# Mutating a minibinder against a thiazole monophosphate biosynthesis protein

The target is a 4-methyl-5(B-hydroxyethyl)-thiazole monophosphate biosynthesis protein from Eubacteriales.

Target sequence: MAKVAVFIADGSEEVEAITPVDLLRRAKVDVDVVSVMDSLEISASRDVKITADKLIGEINFDDYDLLVLPGGVRGTNNLNACEVLKKQLVRFNDQGKGIAAICAAPTVFAGLGLLNGKTSTCNPGFWEELRANGADVIEDSKVVVNGNIITSQAMGTSVDFGLELVGYLCGEEEKESLRKNIRFGAI

Starting binder: RSRRLKNFTEEERKEIFKVVFERVAESFPEALEYGDFEDENFTEEDEEAALLRMVKSELKRYLRNN

Predicted complex (target, then binder):
């Protein structure tokens, strides 16, 4: 059974964080919500209070198949300040294990050099930052999959992003079944 | 990669900073428009961190290309 860590910080975008958790858990994926702060209690970007499952110091990264970073500029700043997380992102990428980010959060991958020569996307406000780090930015896709690296644009593409994570871990048939079940794109 | 700023002449460093800051200034309006900079808990330090990341990225681009 696949296992995922969804990281969260003060100022993380609520919808971008929770939507992957919801969709992955609907697909029977084991998901930990992991705080990079010194508390399980997170105040998200619009003051939604979220209690994480674990602190980052309590997890073993070898248990996970996929690491997921939500956006929010303040949340992304807090994720980028976490050296433990950044070292593991590099390690996961070196091992061909999944790393995913949405909105401002792909800038963390870019700053680590992980997007150099790779197709990817992010919030439009930071497309040029990705390009400055060597990324091949795709502006007209809601989600970009490049091998083990999955990136998406914004709160409004959160469902697309979460469904793509299900597809990555569980296969296209499971992704499509879930899409239909949650009525995404029905109307 | 080993292109330390201390290894440039003063005139070269001035040109580097000029180009880097111009590129950041050109990008910043889009960051303001689309990147969520306006929540009530967003501080000057948060804005500064985002700007420093943009500056760092443009400096890396400059050094890679020159």

Every structure and binding effect here is computed rather than measured.

## Design 1: N41K/D46Y/M54H/R61W

The complex with the N41K/D46Y/M54H/R61W binder is predicted to be far looser than with the starting design, our current lead. In the lead, binder R61 forms a salt bridge with target E128, and binder D46 rests against target R74. Tryptophan and tyrosine erase those complementary charges and add bulk. That may be costly, but the variant has no reliable pose to check.

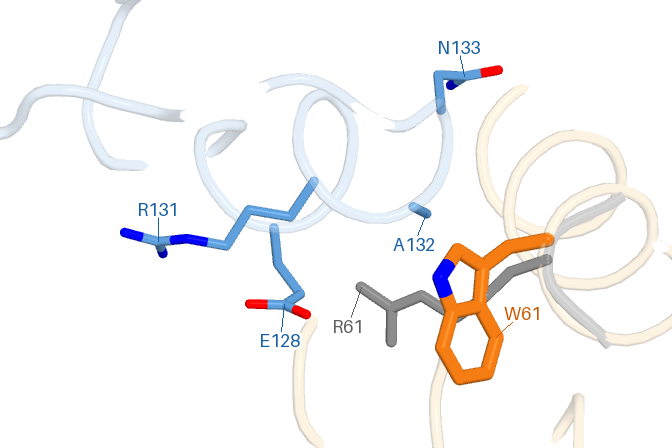
R61W, laid onto the lead's pose near target E128, R131, A132 and N133, with the old side chain gray, the new one orange and target residues blue. Here and below, any dashes link polar atoms that lie close in one sampled model; the discussion ignores those that don't recur across predictions.

## Design 2: D46E/R64A

Judged against the current lead, the D46E/R64A variant's predicted hold is much looser. Alanine cannot reproduce the hydrogen bond from binder R64 to the target's A132 backbone, while glutamate lengthens the side chain beside target R74. With the binder's placement uncertain, either could be responsible.

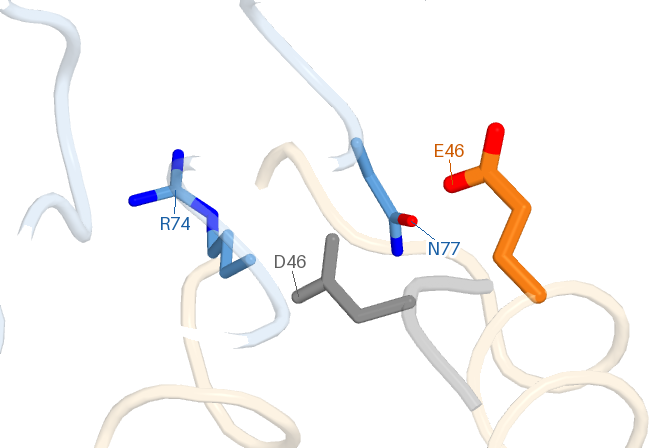
D46E beside target R74 and N77.

## Design 3: S27Y/S57H

S27Y/S57H is predicted to be a far worse binder than the current lead. Binder S27 only grazes target G125 and E128, while binder S57 hydrogen-bonds to target N133. Both serines become rings, so crowding is plausible, though no dependable structure confirms it.

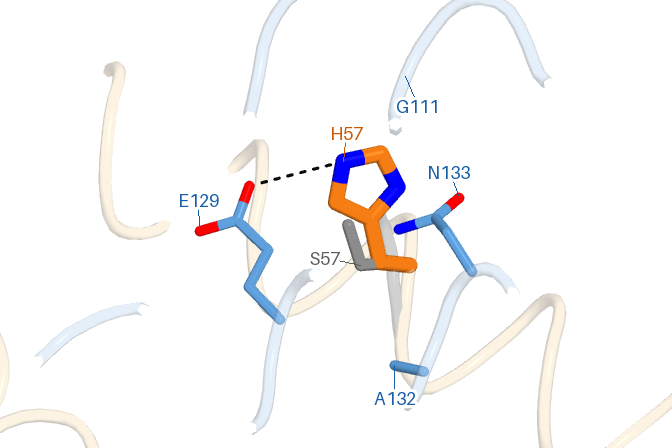
S57H among target G111, E129, A132 and N133.

## Design 4: Y34R/F42Y/A50K/E58F

With Y34R/F42Y/A50K/E58F, the binder is expected to grip much more loosely than the current lead. Binder Y34 lies on target P124 and G125, and binder F42 on target V73 and R74. More polar replacements may suit these packing sites poorly. Removing the binder's E58 from beside the target's like-charged E128 does not rescue the combination.

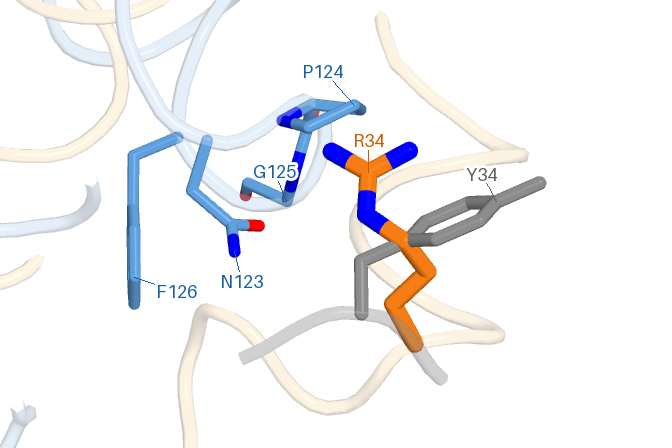
Y34R, overlaid on the lead's pose by target N123, P124, G125 and F126.

## Design 5: F42E/E58P

The predicted binding verdict on F42E/E58P: sharply worsened. Glutamate puts a charge where the binder's phenylalanine covered the target's hydrophobic V73, and proline could disrupt the binder's second helix. Both explanations are inferences, as the model cannot place this variant confidently.

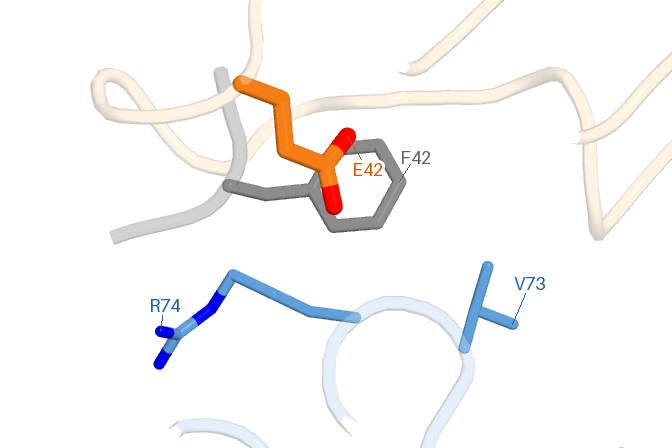
F42E, superimposed on the lead's pose near target V73 and R74.

## Design 6: E30Y/Y34K/F37I/D39I

The E30Y/Y34K/F37I/D39I complex is predicted to be far looser than the current lead's. The binder gives up the Y34 ring over target P124, the F37 ring against target V73 and F126, and the D39 charge paired with target R74. Where the replacements settle is unclear.

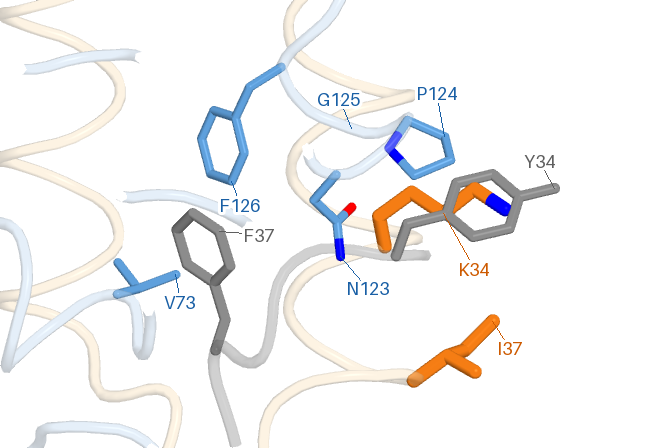
Y34K and F37I with target V73, N123, P124, G125 and F126.

## Design 7: G35L/N41Y

Against the current lead, the G35L/N41Y variant's computed hold is looser. Binder G35 sits in a loop, brushing target V73, N123 and F126, and leucine may restrict that loop's shape. Tyrosine replaces the binder asparagine that hydrogen-bonded to target D47. No trustworthy pose emerges.

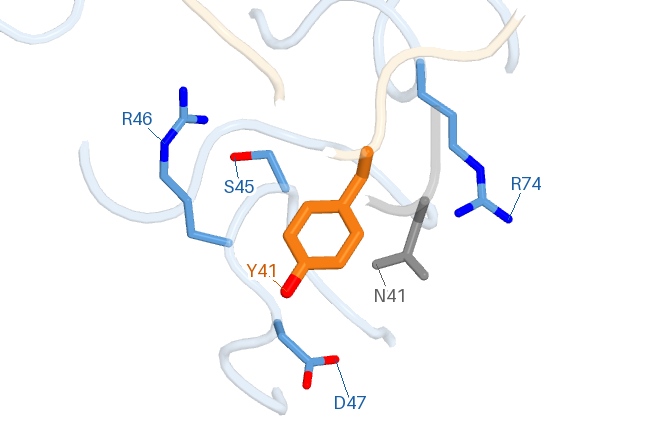
N41Y near target S45, R46, D47 and R74.

## Design 8: A31Y/D39E

A31Y/D39E is predicted to bind worse than the current lead. Tyrosine may be too large where binder A31 skims target G125 and F126. Glutamate keeps the charge of binder D39 but could shift its salt bridge with target R74. The geometry is too uncertain to say.

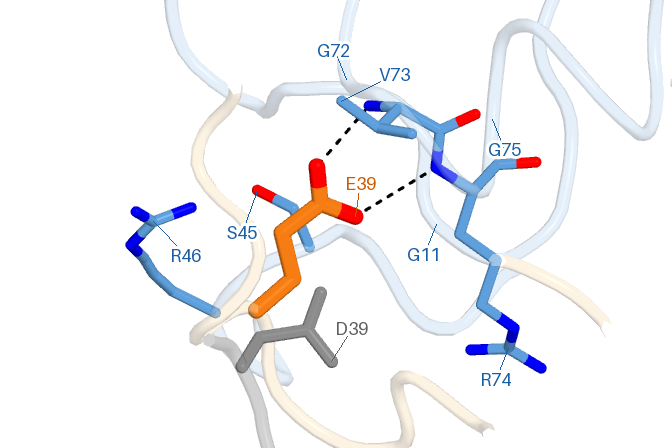
D39E with nearby target residues, including S45, R46 and R74.

## Design 9: A31D/Y34L/N41W/A50M

Once A31D/Y34L/N41W/A50M is made, the binder is expected to grip more loosely than the current lead. The binder gains a charge near target F126, a smaller hydrophobic group over P124, and bulk near D47 and V73. Without a settled pose, these effects cannot be untangled.

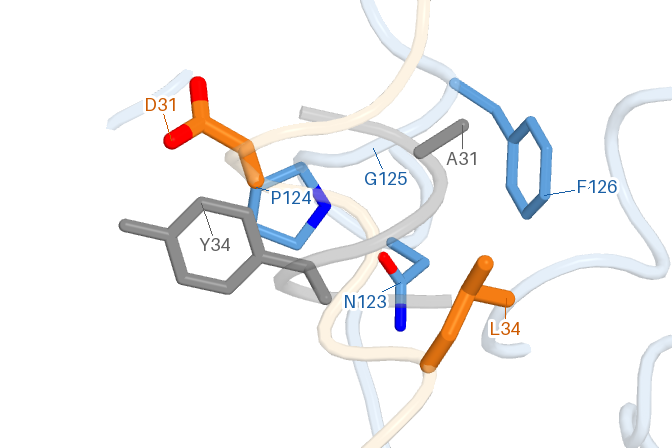
Y34L and A31D, laid onto the lead's pose along target N123 to F126.

## Design 10: E30K/A50V

For E30K/A50V, the predicted verdict is greatly improved binding, and both mutations carry forward in a new lead. Binder K30 packs against target P124 and G125, which glutamate hardly reached, and neighboring A31 now rests on target F126. Binder V50 makes only glancing contact with target V73, N77 and F126.

Closer seating on the target's P124 to F126 loop may help. However, binder F37 loses its packing and binder R53 its hydrogen bond to target T107, so the contacts do not fully explain so large a gain.

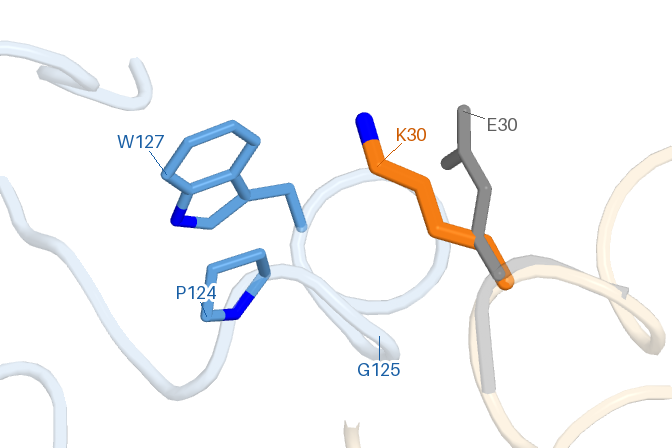
E30K beside target P124, G125 and W127.

## Design 11: Y34L/E38D/N41K/S57A

The Y34L/E38D/N41K/S57A complex is predicted to be tighter than the current lead's, and this variant takes over. Where binder N41 offered a hydrogen bond to target D47, K41 forms a salt bridge. It also hydrogen-bonds to target S43 and lies along R74, despite the target's like-charged K49 nearby.

Binder L34 keeps the backbone hydrogen bond to target N123 and covers both P124 and G125. Binder D38 adds a backbone hydrogen bond with target R46, while A57 gives up serine's bond to target N133. Elsewhere in the binder, F37 and R53 recover their lost contacts and K30 loses its packing.

Y34L and N41K each appeared in an earlier losing design, a reminder that a combination's result is no verdict on its members.

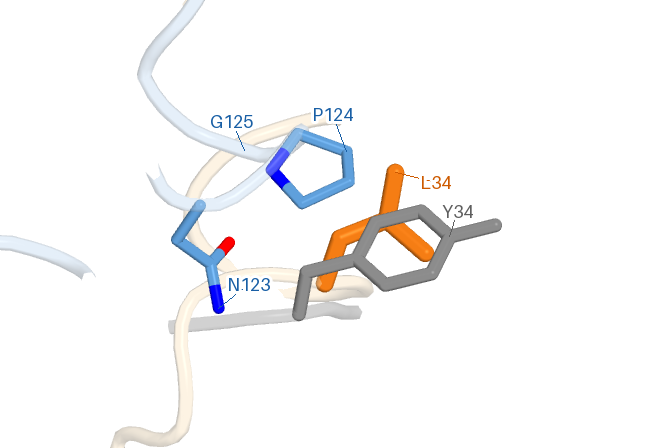
Y34L against target N123, P124 and G125.

## Design 12: R23I/L34A/D39R/F42L

Compared with the current lead, the R23I/L34A/D39R/F42L variant's modelled hold is looser. Binder I23 packs on target E128 but cannot keep arginine's salt bridge. Binder R39, now sharing the charge of target R74, loses steady contact altogether. Binder A34 touches target N123 and F126 instead of P124 and G125, while L42 still packs on target V73 and adds R74.

The binder also loses D36's salt bridge to target R46 and F37's packing. New contacts from binder A31 and E58 apparently cannot compensate.

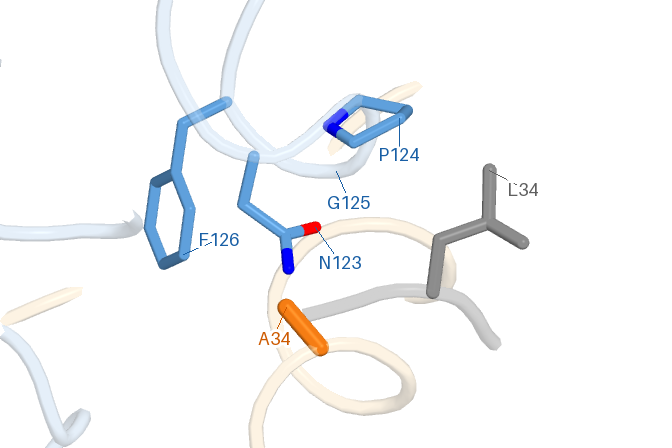
L34A near target N123, P124, G125 and F126.

## Design 13: E26K/E40P/F42M/D46N

E26K/E40P/F42M/D46N is predicted to be a better binder than the current lead, and replaces it. Flexible binder M42 reaches both target V73 and R74, where phenylalanine was touching only V73. Binder N46 keeps aspartate's contacts and adds another hydrogen bond to target N77, plausibly because an amide can donate as well as accept.

Binder P40 just brushes target S45 and D47 and may stiffen its loop, while position 26 still makes no steady contact. No mutation can claim the gain alone.

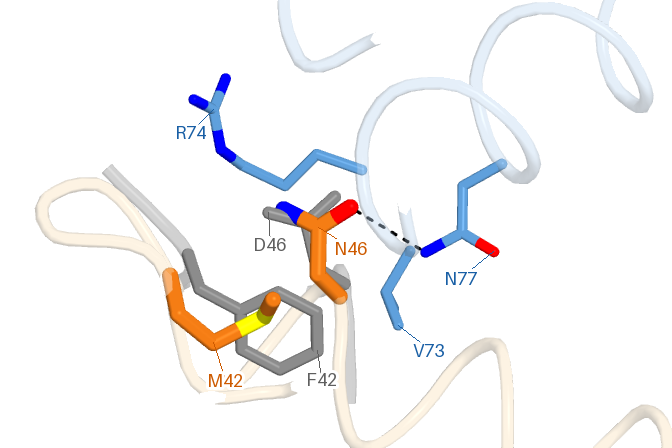
D46N and F42M with target V73, R74 and N77.

## Design 14: D36Y/K41E/A57V/E58Q

With D36Y/K41E/A57V/E58Q, the binder is expected to grip far more loosely than the current lead. D36Y removes the charge paired with target R46, and K41E turns attraction to target D47 into likely repulsion. These seem likelier causes than the milder changes near target A132, but the pose is unresolved.

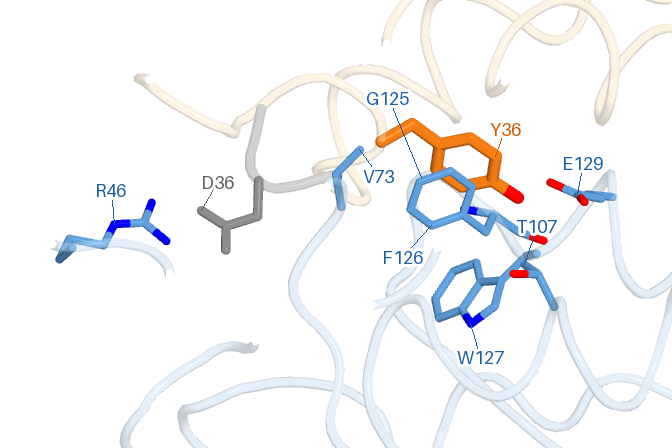
D36Y, overlaid on the lead's pose among target residues including R46, V73 and F126.

## Design 15: D36E/D39E/K41R/R53K

The computed verdict on D36E/D39E/K41R/R53K: binding is much worsened. These binder positions form salt bridges with target R46, R74, D47 and E129, respectively. Every charge is preserved, yet no confident pose survives, suggesting that side-chain length and shape matter too.

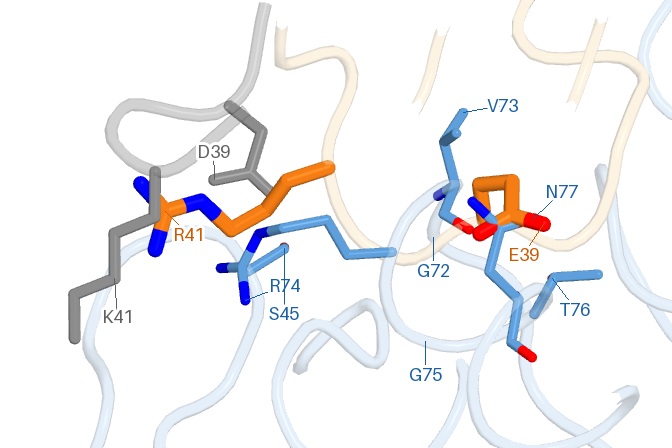
K41R and D39E, laid onto the lead's pose near target residues including S45, R74 and N77.

## Design 16: L34Q/N46I/V50F/R53Y

The L34Q/N46I/V50F/R53Y complex is predicted to be far looser than the current lead's. Binder R53 links target N77 and E129, and tyrosine cannot supply its salt bridge. The binder also loses the N46 amide beside target N77, gains bulk near V73 and becomes more polar over P124. The new contacts cannot be read reliably.

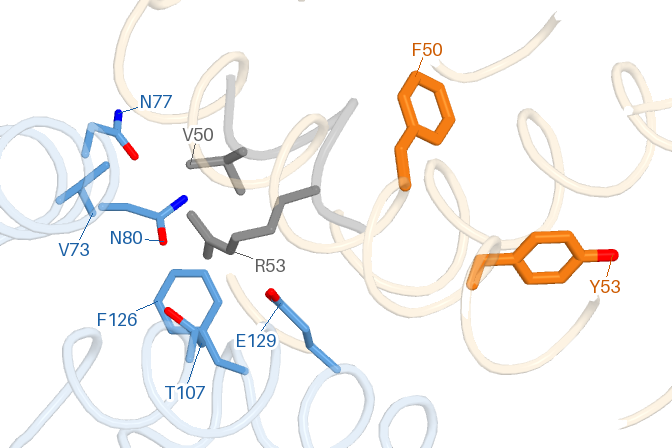
R53Y and V50F, superimposed on the lead's pose near target V73, N77, N80, T107, F126 and E129.

## What this target wants

The best design is Design 13, which accumulates E26K/E30K/Y34L/E38D/E40P/N41K/F42M/D46N/A50V/S57A. It has a confidently modelled interface and is predicted to bind far better than the start.

Final binder: RSRRLKNFTEEERKEIFKVVFERVAKSFPKALELGDFDDPKMTEENEEAVLLRMVKAELKRYLRNN

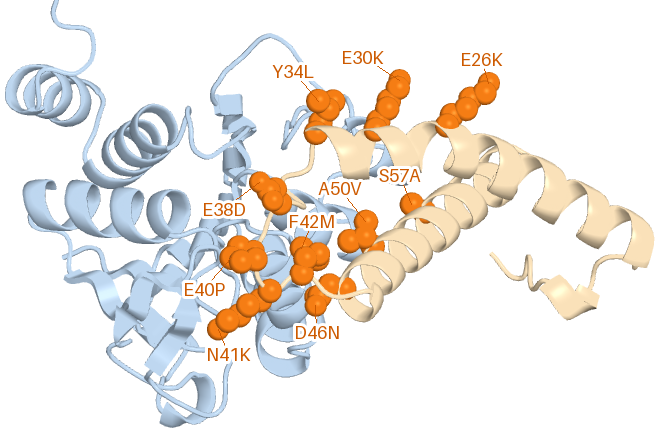
The final complex, with the target pale blue, the binder pale orange and side chains that differ from the start as orange spheres.

Mutations always came in groups, so these preferences are inferred. The predictions favor hydrophobic packing from binder A31, L34, F37 and M42 against target V73 and the P124 to F126 loop. They also favor matched charges: binder D36 with target R46, D39 with R74, K41 with D47, R53 with E129 and R61 with E128. Hydrogen bonds complete the interface, from binder N46 and R53 to target N77 and from binder R64 to the target's A132 backbone.

The predictions argue against removing or reversing those charges, or assuming that same-charge swaps are safe. They also disfavor combinations that put charge at binder positions 31, 34 or 42, or larger side chains at 31 and rings at 50 or 57, where alanine and valine serve in the best design.